# Reading a minibinder's interface with a putative acyltransferase

Target, a putative acyltransferase domain protein from Gammaproteobacteria: MARAARKRGQTSGAEHPRYALEAWFDEGVFVGLSGCWQFAGYGYIEHLAIDDTLRSRGYGKQLLAQILTRAPLTILEIDPLTTAIAHKRLRFYQSMGFHANPWAHHHPSYHQGIADHELLVLSYPQPIDERQYQQFARDLGHEVMGRE

Starting minibinder, 94 residues: SLRPVRALLDADVEGDTLTVTVTILNEPTPEERRVVDALRAFIYLAALFKRGLTATREEIDKARAVYNKLRFEKGELEREMLETAEERLREAER

The predicted pose of the binder on its target:
């Protein structure tokens, strides 16, 4: 089918990127990294990290605030609420307007033979419903983790 | 104010070769480019591992340096990725 193959043969991956790695600088000084997926109708923050020596200076909030403007819905995951650090992270995200969601969510493990990671799903600016969660879970498996 | 240097990444695998094409959307300074290039080592390792490829010792070491310099929000998942990549390399070297 020459008509469809020719257009598809010149893939436009660079024209419609799904993944962006960003290095963040404050007045030329590196402060952090973000790795984000843009899916249909929402953004997924796969990686968010601040330079270890610059933590607690508000940079995480500043990076996040800019990232949140990019989609009408943003989804991320945090560790389960089994530690004081995890509770503190939840409070931080809630202060930014994130909502915790009730879905029994497991991120695929990188290691065969290790159970999937149970994580808490957060969303901004509103909670997600079951349909939205299932779409996210499919995108995570298929696009982020490369599953069929 | 914060300035992102945004790199759009397109990863393609043929056989056991991973090619990552990086398109930087704003003009980086030389120092900014060095940082972006270093950060891509972490994403490059992730792409290798997700596609069942074994990373070299050098690739793992570069990605670990990124992980150790930064405080990741999910932390344990990124650490598992690195440890699993190293274990897979040791298995391949047997």
């Amino acid at each position: 089918m020459a008509r469809a193959a020719r257009k598809r043969g010149q893939t436009s991956g660079a024209e419609h990127p799904r993944y962006a790695l960003e290095a963040w600088f404050d007045e030329g000084v590196f402060v952090g990294l973000s790795g984000c997926w843009q899916f249909a109708g929402y953004g997924y923050i796969e990686h968010l990290a601040i330079d270890d020596t610059l933590r607690s200076r508000g940079y995480g909030k500043q990076l996040l605030a800019q990232i949140l403007t990019r989609a009408p819905l943003t989804i991320l995951e945090i560790d389960p609420l089994t530690t004081a650090i995890a509770h503190k992270r939840l409070r931080f995200y809630q202060s930014m307007g994130f909502h915790a969601n009730p879905w029994a969510h497991h991120h695929p493990s990188y290691h065969q033979g290790i159970a999937d990671h149970e994580l808490l799903v957060l969303s901004y600016p509103q909670p997600i419903d079951e349909r939205q969660y299932q779409q996210f879970a499919r995108d995570l498996g298929h696009e982020v983790m490369g599953r069929e | 104010s914060l300035r992102p240097v945004r790199a759009l990444l397109d990863a393609d695998v043929e056989g056991d070769t991973l090619t990552v094409t990086v398109t930087i959307l704003n003009e980086p300074t030389p120092e900014e480019r060095r940082v972006v290039d270093a950060l891509r080592a972490f994403i490059y390792l992730a792409a290798l591992f997700k596609r069942g490829l074994t990373a070299t010792r050098e690739e793992i070491d570069k990605a670990r340096a990124v992980y150790n310099k930064l405080r990741f929000e999910k932390g344990e998942l990124e650490r598992e990725m690195l440890e699993t990549a190293e274990e897979r390399l040791r298995e391949a070297e047997r």

The site spreads across the target's strands and nearby helices and loops. The binder's first strand pairs with the target backbone from Tyr19 to Phe25, while its third strand and flanking residues follow target Leu48 to Asp52. Its first helix covers a hydrophobic surface that includes target Leu21, Phe25, Phe30 and Leu33, and its third helix lies against the loop around target Tyr110.

All structures and changes in binding described here come from computation, not experiment. Each trial makes an edit to the incumbent, the best binder so far, and the edit is carried forward only if the variant scores above it.

## Around target His47 and Glu77

The first trial, p.Phe42Arg, is predicted to weaken binding. In the binder's first helix, Phe42 rests against target His47. Arginine keeps that contact and adds a hydrogen bond to the histidine. The new bond probably cannot repay the cost of replacing a flat, nonpolar ring with a flexible, charged chain, and Phe42 stays.

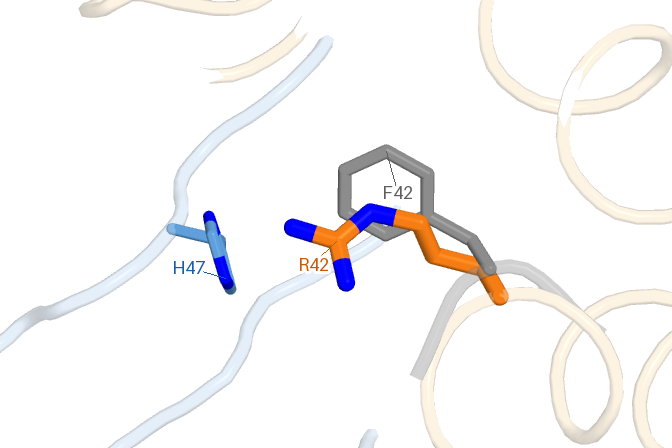
The edit p.Phe42Arg beside target His47, with the old side chain gray, the new one orange and the target residue blue. Here and below, any dashes link polar atoms that lie close in one sampled model; some don't hold up in repeat predictions, and the text doesn't count them.

With p.Phe72Arg, computed binding goes down sharply. Binder Phe72, on the third strand, lies against target His47 and Ala49, and its backbone hydrogen bonds to target Arg89. The variant cannot be placed reliably on the target, so its contacts are unknown. A reasonable inference is that this patch suits an aromatic ring much better than a charge that must give up water to fit.

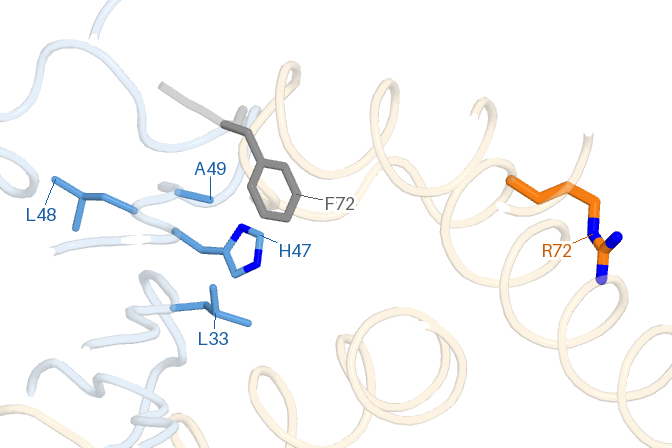
The p.Phe72Arg variant laid onto the incumbent's pose, with target Leu33, His47, Leu48 and Ala49.

The loop edit p.Lys74Tyr scores about level with the incumbent. Binder Lys74 forms a salt bridge with target Glu77 and hydrogen bonds to target Tyr44 and the backbone of target Glu46. Tyrosine instead touches target Asp79 and Leu119 and hydrogen bonds to target His117, while binder Glu80 gains packing against target Ser109. One set of interactions appears to offset the other, and lysine is retained.

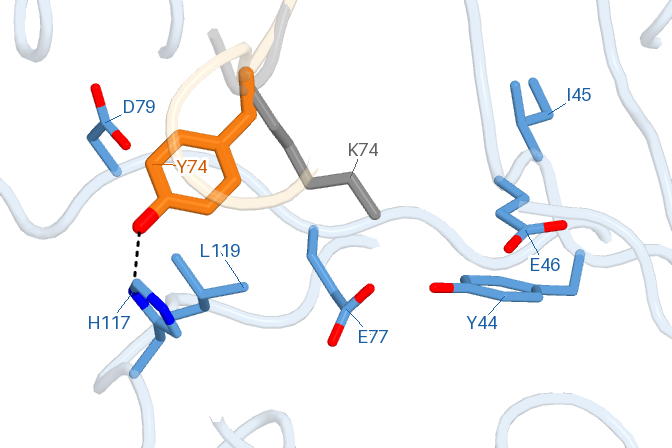
The edit p.Lys74Tyr among target Tyr44, Glu46, Glu77, Asp79, His117 and Leu119.

## The paired strands

On the first strand, p.Ala7Val scores below the incumbent. Binder Ala7 pairs with target Leu21 through the backbone, and valine preserves this bond while adding side-chain contact with the same leucine. However, binder Leu9 loses its backbone hydrogen bond to target Tyr19. The branched side chain may nudge the strand out of line, so an edit's neighbours deserve as much attention as the edit itself.

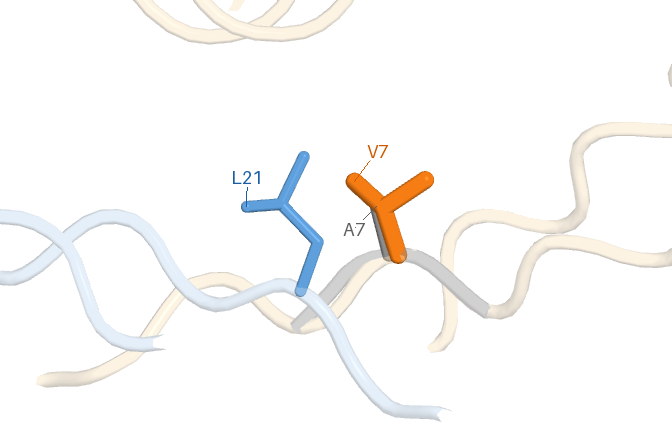
The edit p.Ala7Val next to target Leu21.

On the third strand, p.Leu70Lys is predicted to weaken binding greatly. Binder Leu70 nestles among target Phe30, Leu33, Ala49, Ile50 and Asp51, a mostly nonpolar group. No dependable model of the lysine complex emerges. The likely difficulty is burying a charged amino group there, even with an aspartate close by.

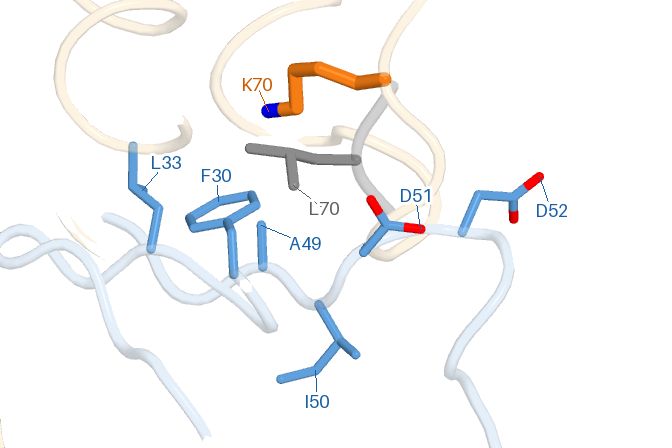
The p.Leu70Lys variant superimposed on the incumbent's pose, with target Phe30, Leu33 and Ala49 through Asp52.

Computed binding hardly moves with p.Leu9Arg. Leu9, on the binder's first strand, touches target Tyr19 and Leu21 and shares a backbone hydrogen bond with that tyrosine. Arginine keeps only the packing against the tyrosine, perhaps through its long hydrocarbon stem. This part of the strand seems to tolerate some loosening, but with no gain the starting design remains the incumbent.

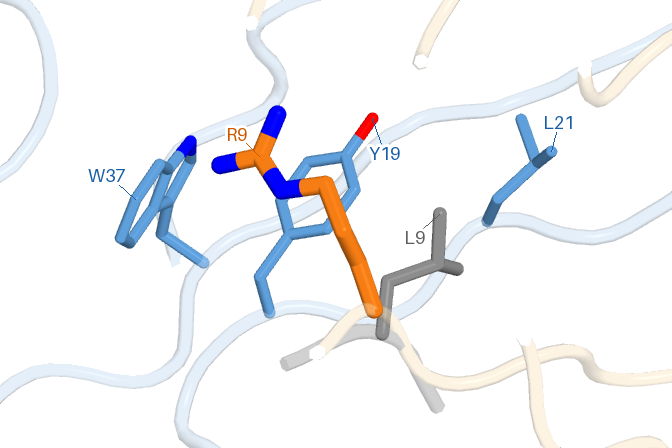
The edit p.Leu9Arg with target Tyr19, Leu21 and Trp37.

Along the same strand, p.Val5Ile is predicted to strengthen binding greatly, and the variant becomes the incumbent. Both valine and isoleucine pair with the backbone of target Ala23 and lean on target Phe25. Elsewhere, binder Leu77 loses contact with target Tyr110. These contacts do not explain the gain. Isoleucine keeps the branching that suits a strand and adds a carbon, which may fill the space beside the aromatic ring more completely.

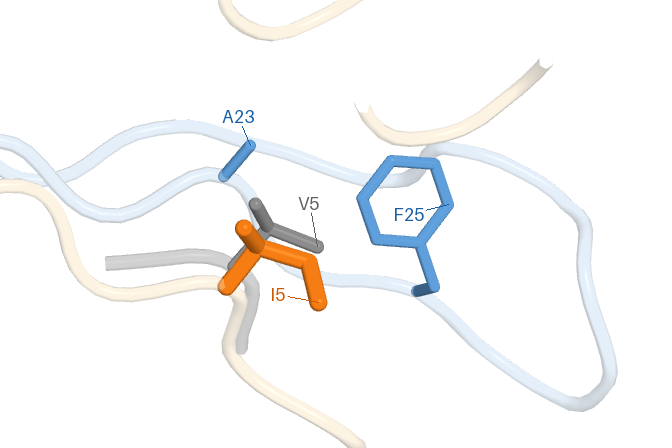
The edit p.Val5Ile against target Ala23 and Phe25.

Computed binding goes down with p.Arg3Met. Either residue at this first-strand position makes a backbone hydrogen bond with target Phe25, and the variant adds a bond from the backbone of binder Ser1 to target Glu27. The cause is not evident in the contacts, though arginine's charge may help at longer range near the target's acidic Asp26 and Glu27. The binder keeps Arg3.

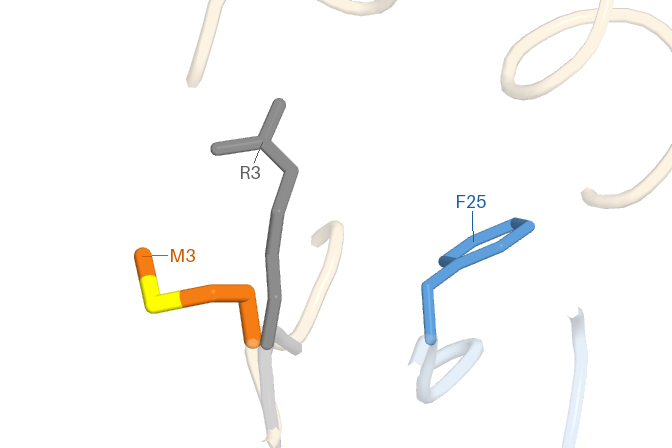
The edit p.Arg3Met alongside target Phe25.

## The surface around target Phe25 and Phe30

In the first helix, p.Val35Ala scores far below the incumbent. Binder Val35 touches both target Phe25 and Phe30, whereas the shorter alanine reaches only the former. Binder Leu77 regains contact with target Tyr110, without making up the difference. Trimming the side chain plausibly leaves a gap between the helix and the aromatic rings.

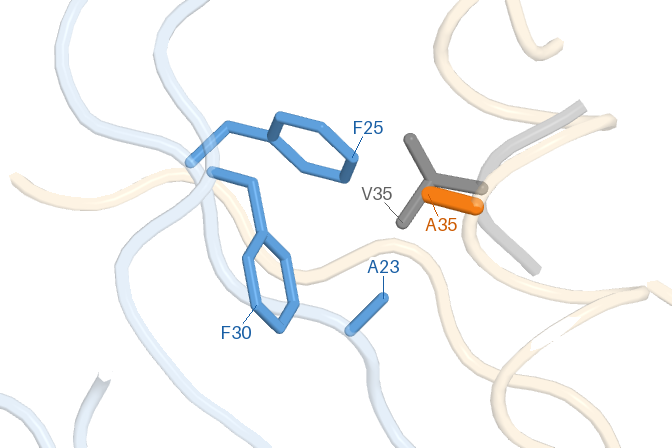
The edit p.Val35Ala facing target Ala23, Phe25 and Phe30.

At the same position, p.Val35Lys leaves predicted binding essentially unchanged. Lysine reaches both target phenylalanines, as valine does, although binder Lys69 loses its contact with target Phe30. Taken with the alanine result, this suggests that the position needs enough hydrocarbon to span the rings, which lysine's stem can supply while its charged tip may stay in water. Valine remains in place.

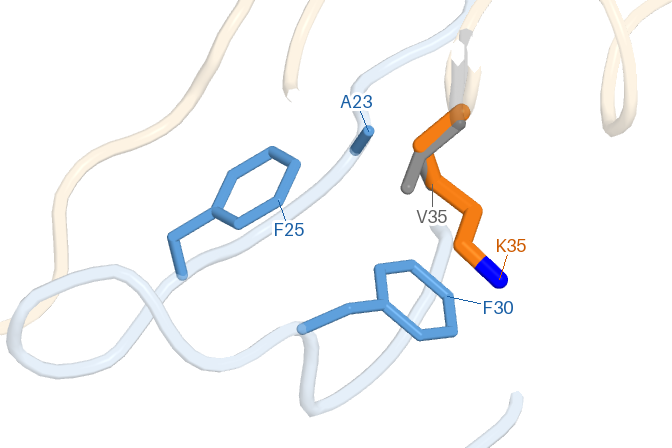
The edit p.Val35Lys facing target Ala23, Phe25 and Phe30.

Back on the third strand, p.Leu70Phe is predicted to weaken binding. In this incumbent, binder Leu70 contacts target Phe30, Leu33, Ala49 and Asp51, and phenylalanine adds target Gly32 and Ile50. The effects spread: binder Phe72 leaves target His47 but gains a backbone bond to target Arg89. In the binder's third helix, Leu77 recovers target Tyr110, while Glu80 and Glu87 lose hydrogen bonds to target Ser109 and His111, respectively. The ring may be too bulky to fit without disturbing its surroundings. Leucine, being uncharged and moderate in size, seems a better match than either replacement and is kept.

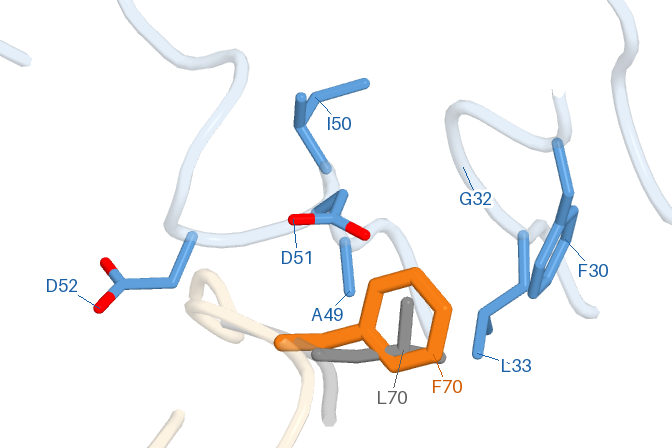
The edit p.Leu70Phe amid target Phe30, Gly32, Leu33 and Ala49 through Asp52.

## The first helix near target Met145 and Leu21

Computed binding goes down steeply with p.Lys50Phe. Binder Lys50 forms a salt bridge with target Glu46, hydrogen bonds to the backbone of target Val144, and lies along target Tyr110, Val144 and Met145. Phenylalanine retains only the methionine contact. Binder Leu2 also loses a backbone bond to target Gln66, and binder Glu80 its packing against target His117, though binder Leu77 regains target Tyr110. A rigid ring may fit poorly in a partly polar space that a slender chain can thread.

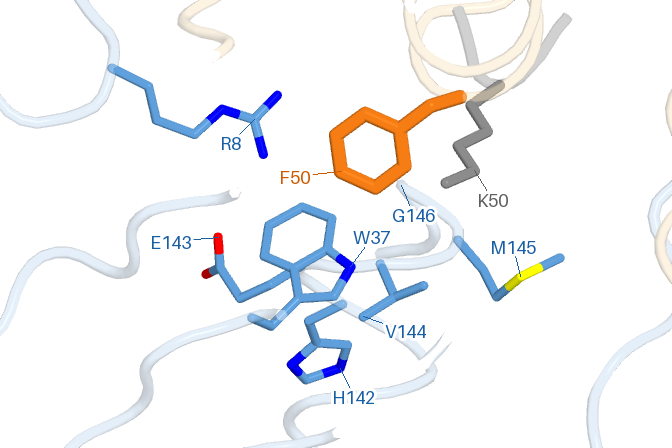
The edit p.Lys50Phe near target Arg8, Trp37 and His142 through Gly146.

With p.Arg40Val, computed binding goes up, and the edit joins Ile5 in a new incumbent. Both the old and new side chains only graze target Leu21, and binder Glu87 loses its hydrogen bond to target His111, so the contacts offer no clear reason. One possibility is that a small nonpolar residue sits more comfortably than a long charged one at the rim of this hydrophobic surface.

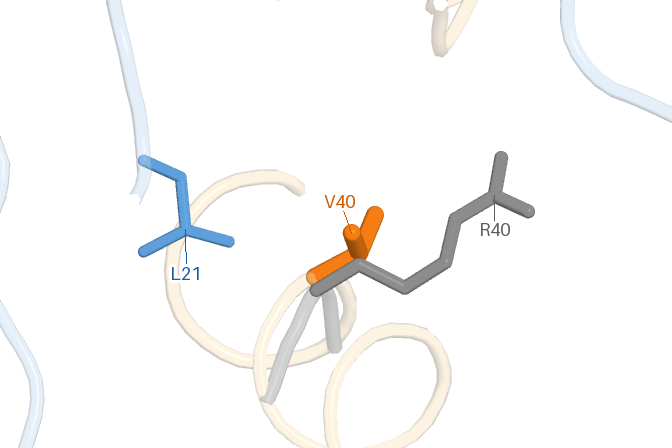
The edit p.Arg40Val near target Leu21.

Against this incumbent, p.Lys50Met scores about the same and is not adopted. Like phenylalanine, methionine keeps only target Met145 from lysine's partners. Here the binder shifts: its Leu39 and Val40 settle against target Leu21, and its Lys74 bonds to the backbone of target Ile45. Meanwhile, binder Lys69 loses target Phe30 and its salt bridge to target Asp51, and binder Leu2 loses its bond to target Gln66. Since both replacements give up the salt bridge to target Glu46, that loss alone is unlikely to explain the phenylalanine result. Flexibility may matter more, although the shift and the presence of binder Val40 complicate the comparison.

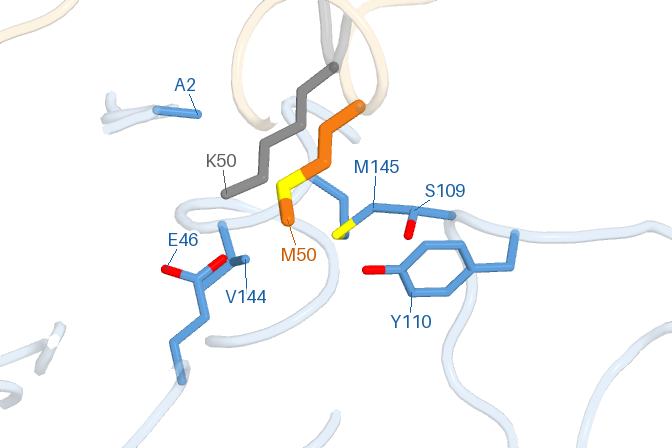
The edit p.Lys50Met with target Glu46, Ser109, Tyr110, Val144 and Met145.

## Target Arg89 and the amino-terminal region

The loop edit p.Glu73Leu makes no appreciable difference to predicted binding. Binder Glu73 forms a salt bridge with target Arg89, and both touches and hydrogen bonds to target Tyr93. Leucine loses the salt bridge, contacts target Ile50 and bonds to the tyrosine through its backbone. Both residues pack and pair with target Leu48. The binder shifts here too, gaining contacts through its Leu39 and Lys74 and losing some through its Leu2 and Lys69. Nonpolar packing may roughly balance the lost charge pair, and glutamate stays.

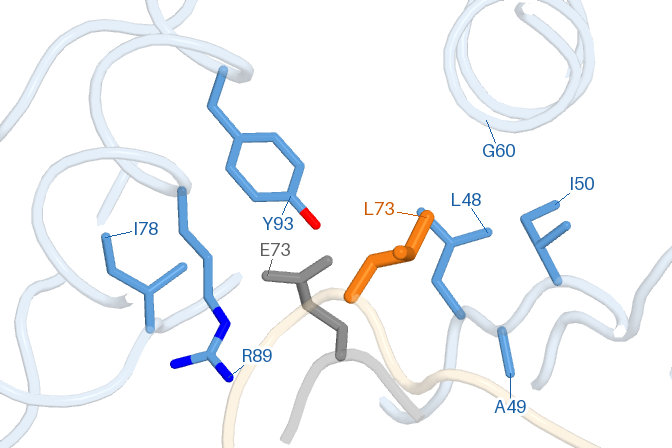
The edit p.Glu73Leu among target Leu48, Ile50, Arg89 and Tyr93.

Computed binding holds steady with p.Asp12Glu. Neither acidic residue at this position on the binder's first strand makes a lasting contact with the target. Lengthening the side chain while keeping its charge probably changes little that the target can sense, and the edit is left behind.

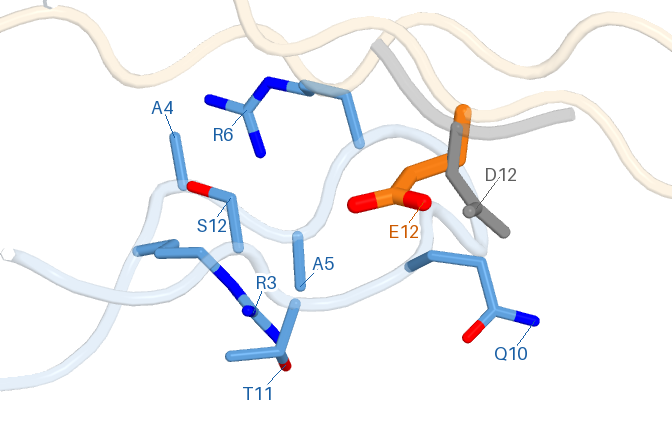
The edit p.Asp12Glu with target Arg3 through Arg6 and Gln10 through Ser12.

## The whole interface

The best design carries p.Val5Ile+p.Arg40Val. It scores far above the starting design, and its interface is predicted with confidence.

Its sequence: SLRPIRALLDADVEGDTLTVTVTILNEPTPEERRVVDALVAFIYLAALFKRGLTATREEIDKARAVYNKLRFEKGELEREMLETAEERLREAER

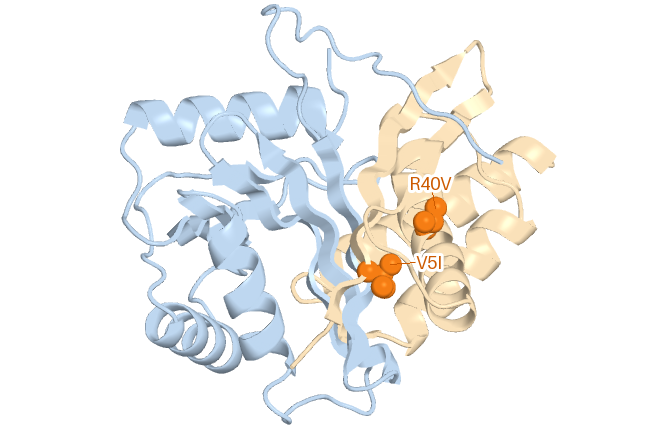
The whole final complex, with the target pale blue, the binder pale orange and the side chains that differ from the start shown as orange spheres.

For this target, the predictions favor a binder that pairs with the exposed strand backbones and fits closely over the hydrophobic surface beside them. On the binder's first strand, they prefer isoleucine to valine at position 5, alanine to valine at 7, and arginine to methionine at 3. On the third strand, they favor leucine at 70 and an aromatic ring at 72. The first helix does best with enough hydrocarbon at 35 to reach target Phe25 and Phe30, valine over arginine at 40, phenylalanine at 42, and a flexible chain such as lysine or methionine at 50.

Binder positions 9, 12, 73 and 74 accept the replacements tried with little predicted effect. The computed results argue against arginine at 42 or 72, lysine at 70, trimming 35 to alanine, and added bulk at 7, 50 or 70, even where the larger side chain touches more of the target.